Target, the bacterial tRNA threonylcarbamoyladenosine biosynthesis protein TsaE: MEGEYIVDLEGLKKLAKDLARELKGNEVIFLIGDLGAGKTTFTRFLVEALKPKGEVNVTSPTFAVMNVYPTEKGEVYHADLYRVKNFDFTDFEGSGILIIEWADYLKDLKPDIVVEFEHLDENRRRVRIRRTH

Starting nanobody, numbered sequentially along its chain: QVKLQESGGGLVQPGGSLRLSCASSVPLSSFNIMGWYRQAPGKQRELVAGINSKGGTLYADSVKGRFTISRDDAKNTVFLQMNSLTTEDTAVYYCNANVFRGGQNVDYWGQGTQVTVSS

A model of the two together, with the target as the first chain:
Amino acid sequence: MEGEYIVDLEGLKKLAKDLARELKGNEVIFLIGDLGAGKTTFTRFLVEALKPKGEVNVTSPTFAVMNVYPTEKGEVYHADLYRVKNFDFTDFEGSGILIIEWADYLKDLKPDIVVEFEHLDENRRRVRIRRTH
Amino acid sequence: QVKLQESGGGLVQPGGSLRLSCASSVPLSSFNIMGWYRQAPGKQRELVAGINSKGGTLYADSVKGRFTISRDDAKNTVFLQMNSLTTEDTAVYYCNANVFRGGQNVDYWGQGTQVTVSS
Repeated sequence: MEGEYIVDLEGLKKLAKDLARELKGNEVIFLIGDLGAGKTTFTRFLVEALKPKGEVNVTSPTFAVMNVYPTEKGEVYHADLYRVKNFDFTDFEGSGILIIEWADYLKDLKPDIVVEFEHLDENRRRVRIRRTH
Repeated sequence: QVKLQESGGGLVQPGGSLRLSCASSVPLSSFNIMGWYRQAPGKQRELVAGINSKGGTLYADSVKGRFTISRDDAKNTVFLQMNSLTTEDTAVYYCNANVFRGGQNVDYWGQGTQVTVSS
């Protein structure tokens, strides 16, 4: 499902559901975009589509850099590097699905999937999805 | 009740080594990820190293190659081996354990152990 999409909130949810169906359980996913562009909202929809164990409340990690969400496809590790830069995830790769917001500063981790968000207006976002094979 | 207790901090010269321990009152399998954070005076608490139940590890770039996180499930203990210490490593080091329960991530914190690197 590589491509460019212009979506509202419901479209973003559908996009996340479609991506979740393609995930194997070990992907590294970079979410790129400005503050408020939809990265955390997309992460919430994606985790919900992966069938979490119980109800989930997905928020940006606070003073702990990383949150963990158990799902039927394994663990989802959600990291937000807005306040913390220069991490090495190399030996963490393959432990589950790794979703990284603000990954601009990472040097040695190669994503499997990049999702880029651009704010268009109050209700719409441009979302670009690519695989990096 | 979950309790985390750090030990092994102290005063060390630059280039020296310390090993921190974090003893858990419950099995480490109770947690999804554990880690070490540090807070220097006037700075925000930052993640140093993490380890999950499968043995996957992560490190801040500033400590990669010098610090090693490990776990001993039989002893309910997580370790941080710190080598080649510099004055920039001076901080209070906190053990953290994170578990997903009741629809939310829950963090448990130890009280911290002081590490001081002085020339």

All structures and binding outcomes here are computed predictions, and none is measured in an experiment.

## Step 1: G56Y

Problem: Is G56Y, in the binder's CDR2, expected to enhance or reduce affinity?

Solution: It is expected to enhance it. Gly56 only grazes the target's Asp91, Phe92 and Ser95, whereas Tyr56 lies against Phe92, Gly94 and Ser95. Binder Asn52 loses a hydrogen bond to target Ser95, and binder Thr57 loses a backbone one to target Asp91, but the ring's added packing seems to outweigh both. This variant becomes the incumbent, the design on which the next substitution is made.

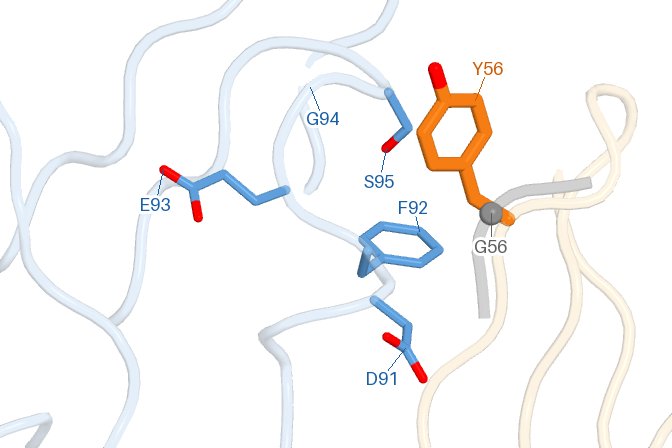
G56Y, with the old residue in gray, the new side chain in orange and target residues Asp91 to Ser95 in blue. Dashes in these pictures mark polar contacts in a single prediction; only those that persist from model to model count as bonds in the text.

## Step 2: N105R

Problem: If we swap in N105R, in CDR3, does the binder hold onto the target any differently?

Solution: Yes, it is predicted to lose much of its hold. Asn105 rests on the target's Asn67 and hydrogen-bonds to the backbone of Val68. With arginine, the binder cannot be placed reliably, perhaps because the long, charged chain cannot mimic a short amide. Asn105 stays.

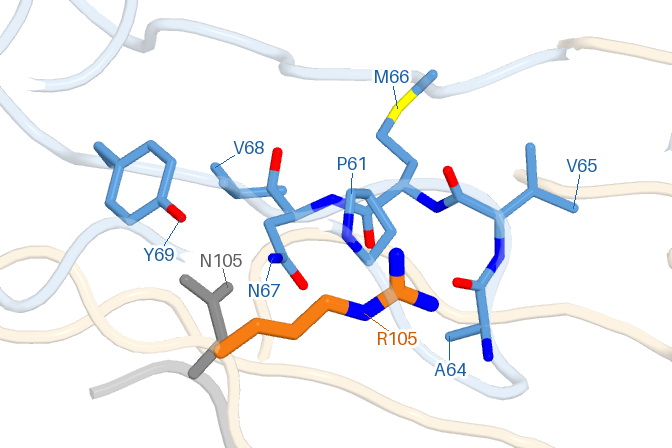
N105R overlaid on the incumbent's pose, near target Asn67 and Val68.

## Step 3: L58Y

Problem: Would L58Y, in CDR2, make the binder better?

Solution: Probably, yes. Leu58 sits against the target's hydrophobic Met66, Phe87, Phe89 and Phe92, and Tyr58 keeps all but Phe87. Meanwhile, binder Ile33 trades target Phe92 for Tyr77. An aromatic ring may suit this phenylalanine-rich patch, though the contacts alone do not explain the gain. The incumbent is now G56Y/L58Y.

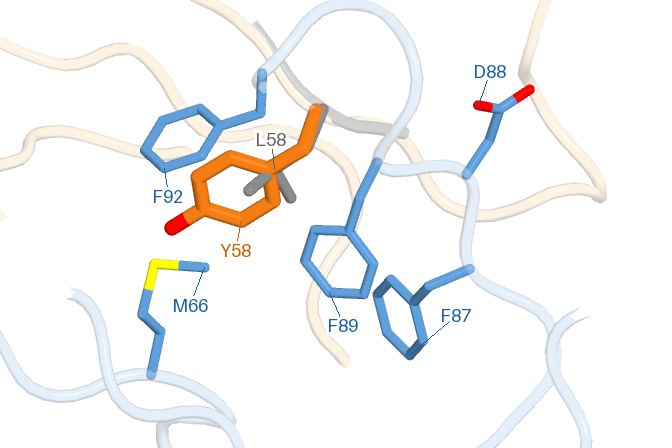
L58Y among target Met66, Phe87, Phe89 and Phe92.

## Step 4: N98L

Problem: Should we expect N98L, in CDR3, to raise or lower affinity?

Solution: Expect it to lower affinity sharply. Asn98 makes only glancing contact with target Val68, yet the leucine variant has no dependable binding pose. So faint a contact cannot explain this; the polar side chain may help shape the loop. The substitution is dropped.

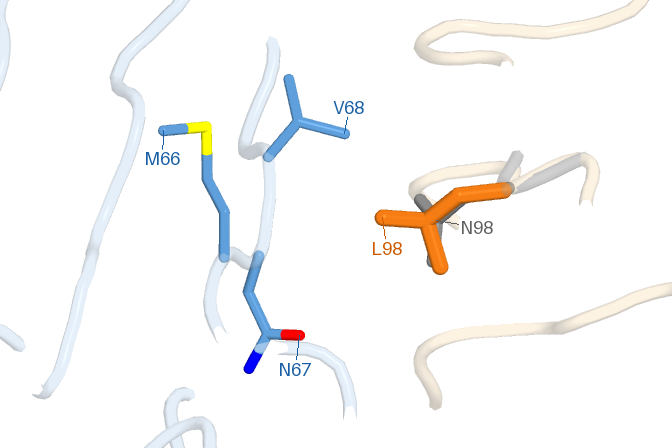
N98L superimposed on the incumbent's pose, beside target Met66, Asn67 and Val68.

## Step 5: N105H

Problem: Does swapping in N105H change the binder's hold?

Solution: Yes, the predicted hold is far weaker. In the incumbent, Asn105 contacts target Asn67 and Val68 and hydrogen-bonds to the latter's backbone. Histidine leaves the binder's placement uncertain. It can form hydrogen bonds too, but its bulkier ring probably presents them at a different angle. The incumbent stands.

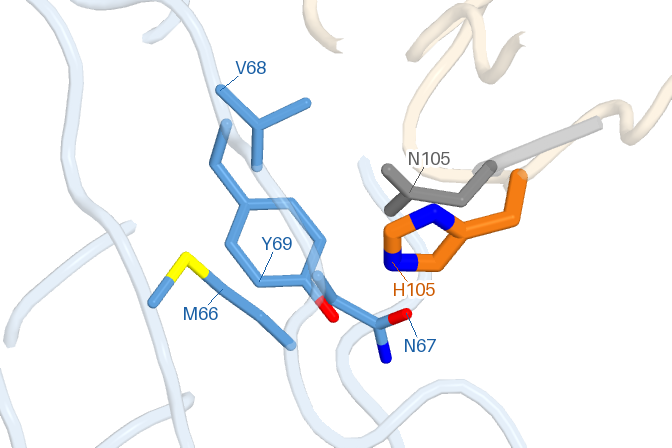
N105H overlaid on the incumbent's pose, along target residues Met66 to Tyr69.

## Step 6: I33Y

Problem: Would I33Y, in CDR1, improve the binder?

Solution: Probably not; it looks much worse. Ile33 nestles against the target's Met66, Val68 and Tyr77. No convincing complex emerges with tyrosine, which suggests that this space suits a compact hydrophobic group better than a long ring with a polar tip. Ile33 is kept.

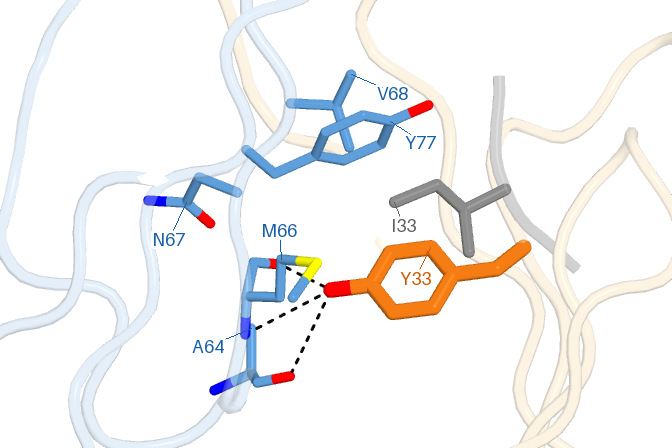
I33Y with target Met66, Val68 and Tyr77.

## Step 7: N32T

Problem: Is N32T, in CDR1, expected to be affinity-enhancing or affinity-reducing?

Solution: It is expected to be strongly reducing. Asn32 leans on target Val68, while the variant's pose is too uncertain to read. Threonine branches close to the backbone and may disturb either that contact or the loop's shape. Asn32 remains.

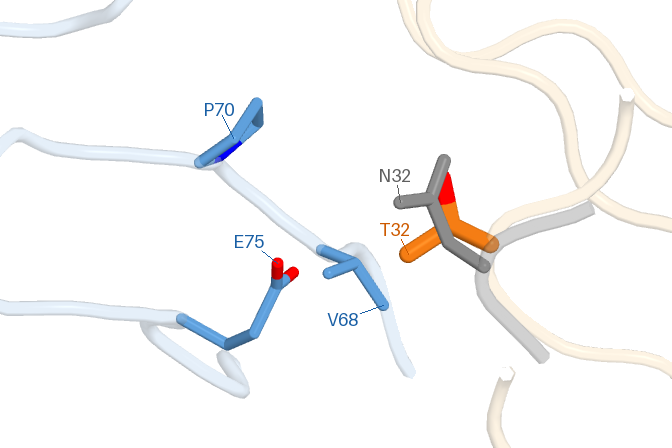
N32T near target Val68, Pro70 and Glu75.

## Step 8: T57Y

Problem: With T57Y in CDR2, does the binder grip the target any differently?

Solution: Yes, its modelled grip is much poorer. Thr57 forms a backbone-to-backbone hydrogen bond with target Phe92. Tyrosine could in principle keep that bond, yet it yields no reliable pose. Threonine's small, branched side chain may help hold the backbone in position. The incumbent is unchanged.

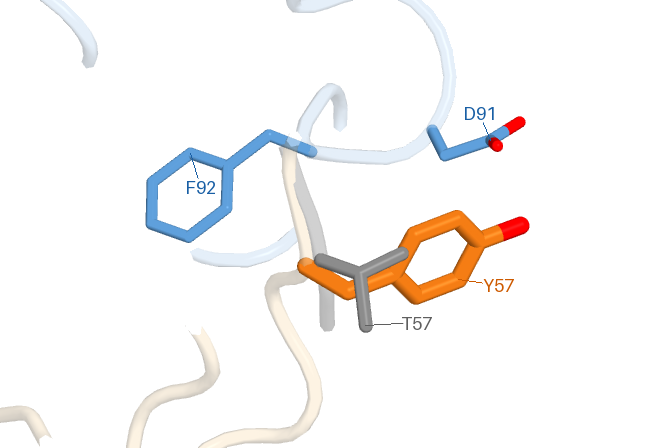
T57Y placed on the incumbent's pose, next to target Asp91 and Phe92.

## Step 9: Y56S

Problem: Would Y56S make for a better binder?

Solution: Probably not; it looks far worse. Tyr56 covers the target's Phe92, Gly94 and Ser95. Serine still touches Phe92 and gains a hydrogen bond to Ser95, but gives up the other packing, and binder Lys54 loses its bond to the Ser95 backbone. The new polar contact apparently cannot repay these losses, so Tyr56 stays.

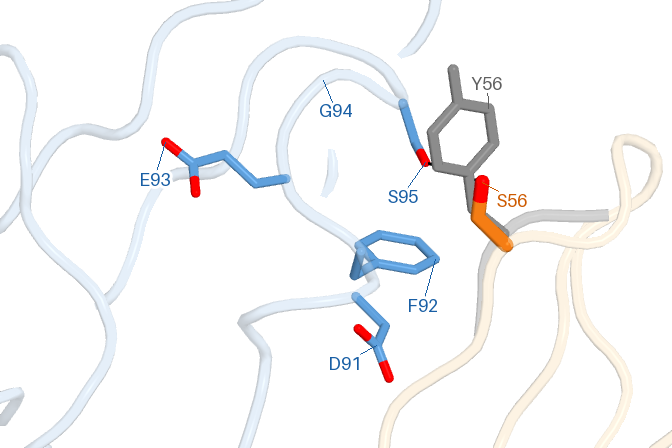
Y56S beside target Phe92, Gly94 and Ser95.

## Step 10: D107P

Problem: Is D107P, in CDR3, expected to strengthen or weaken binding?

Solution: It is expected to weaken it greatly. Asp107 only brushes target Ala64, so there is little contact to lose, yet the proline variant cannot be docked with confidence. Proline restricts the backbone and removes its amide hydrogen, which may distort the loop. It is not carried forward.

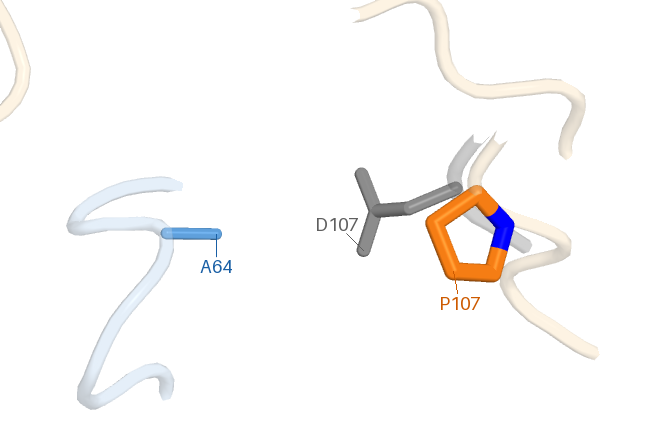
D107P superimposed on the incumbent's pose, near target Ala64.

## Step 11: F100Y

Problem: If CDR3 carries F100Y, does the binder hold on any differently?

Solution: Yes, it is predicted to hold on far less well. Phe100 fits against the target's Val56, Tyr69 and Pro70. Tyrosine adds only a hydroxyl, but no trustworthy pose results. This largely nonpolar site may lack room or a hydrogen-bond partner for that group. Phe100 is retained.

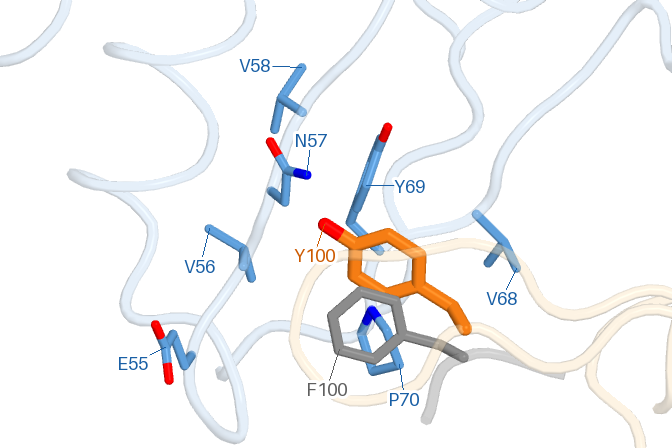
F100Y overlaid on the incumbent's pose, among target Val56, Tyr69 and Pro70.

## Step 12: K54L

Problem: Would the binder benefit from K54L, in CDR2?

Solution: Probably not; it looks substantially worse. Lys54 makes a salt bridge with target Glu75 and a hydrogen bond to the backbone of target Ser95. Leucine's side chain can make neither, which plausibly explains why the variant's placement is in doubt. Lys54 stays.

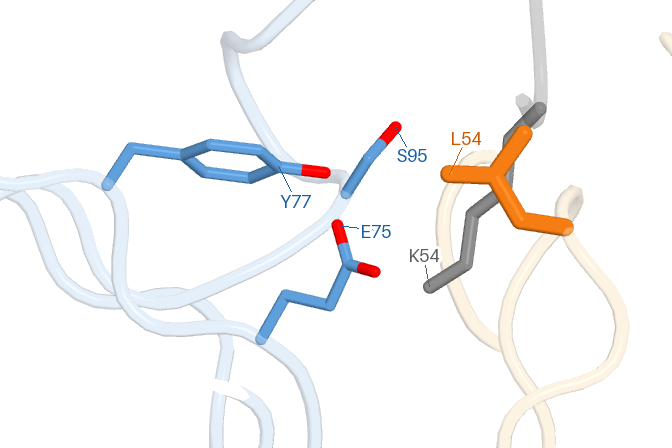
K54L with target Glu75, Tyr77 and Ser95.

## Step 13: T57L

Problem: Should T57L be expected to enhance or reduce affinity?

Solution: Expect a large reduction. Leu57 keeps the backbone hydrogen bond that Thr57 makes with target Phe92, so the contacts do not account for the drop. As with tyrosine, a larger side chain lacking threonine's branching pattern may support CDR2 less well. The incumbent keeps Thr57.

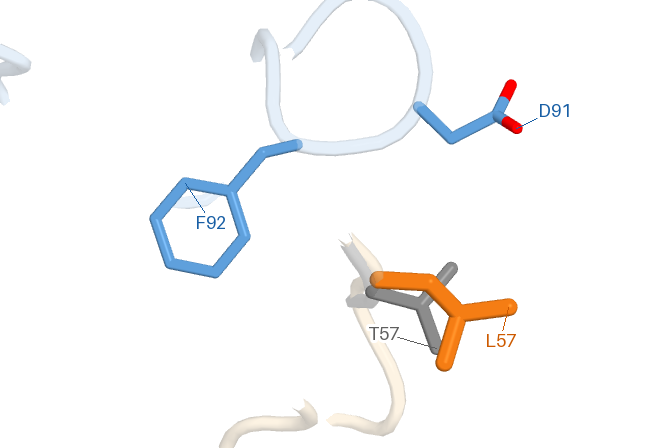
T57L next to target Asp91 and Phe92.

## Step 14: Y56N

Problem: If we swap in Y56N, does the hold on the target change?

Solution: Yes, the computed hold falls steeply. Asn56 touches the target's Phe92 and Ser95 and hydrogen-bonds to Ser95, but lacks tyrosine's contact with Gly94. Binder Lys54 again loses its bond to the Ser95 backbone. The parallel with serine suggests that this target loop prefers a broad ring to a small polar group. Tyr56 remains.

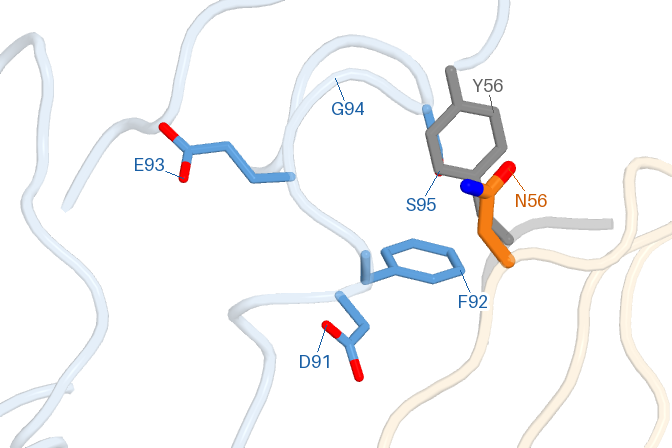
Y56N alongside target Phe92, Gly94 and Ser95.

## Step 15: N105Q

Problem: Would N105Q make the binder better?

Solution: Probably not; it looks much worse. Glutamine extends the amide by one carbon, and the fit of Asn105 against target Asn67 and Val68 gives way to an uncertain pose. Arginine, histidine and glutamine are all larger than asparagine, so the bond to the Val68 backbone may require its exact reach. Asn105 is kept.

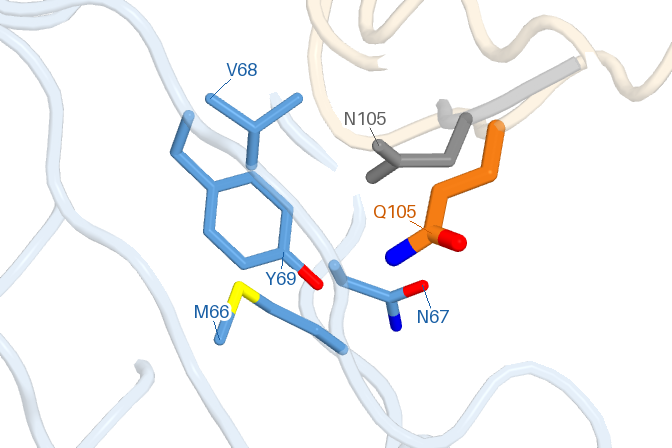
N105Q placed on the incumbent's pose, near target Asn67 and Val68.

## Step 16: D107H

Problem: Is D107H expected to raise or lower affinity?

Solution: It is expected to raise it greatly. Where Asp107 hardly reaches target Ala64, His107 settles against target Phe63, which the binder's Trp109 also contacts in this design. A ring probably suits this aromatic neighbor better than a carboxylate does, without proline's backbone constraints. D107H joins the incumbent.

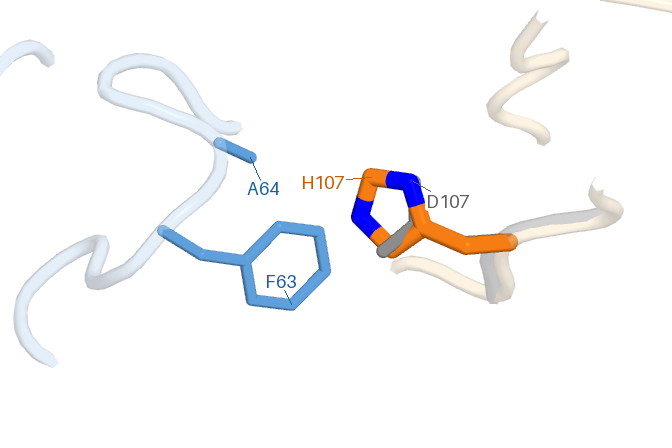
D107H with target Phe63 and Ala64.

## What this target wants

The best design overall, G56Y/L58Y/D107H, is predicted to bind far better than the starting nanobody: QVKLQESGGGLVQPGGSLRLSCASSVPLSSFNIMGWYRQAPGKQRELVAGINSKGYTYYADSVKGRFTISRDDAKNTVFLQMNSLTTEDTAVYYCNANVFRGGQNVHYWGQGTQVTVSS

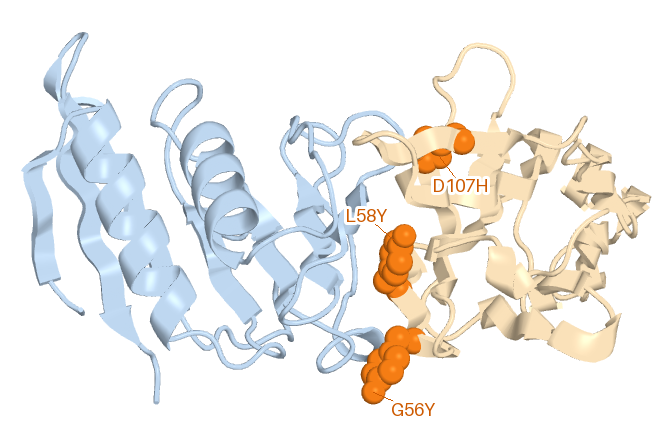
The whole final complex, with the target in pale blue, the binder in pale orange and the G56Y/L58Y/D107H side chains as orange spheres.

The predictions favor aromatic rings at selected binder positions: Tyr56 on the target's Phe92, Gly94 and Ser95; Tyr58 on its Met66, Phe89 and Phe92; His107 on its Phe63; and Phe100 on its Val56, Tyr69 and Pro70. The binder's framework residues Tyr37, Leu47 and Trp109 add packing, and its Lys64 pairs with target Asp88 and Asp91, though no step tests these positions.

Elsewhere, the predictions favor keeping the binder's compact Ile33, the short amides of Asn32, Asn98 and Asn105, the small, branched Thr57, and the positively charged Lys54. They argue against extra bulk at binder positions 33, 57 and 105, small polar residues at 56, leucine at 54 or 98, threonine at 32, an added hydroxyl at 100 and proline at 107.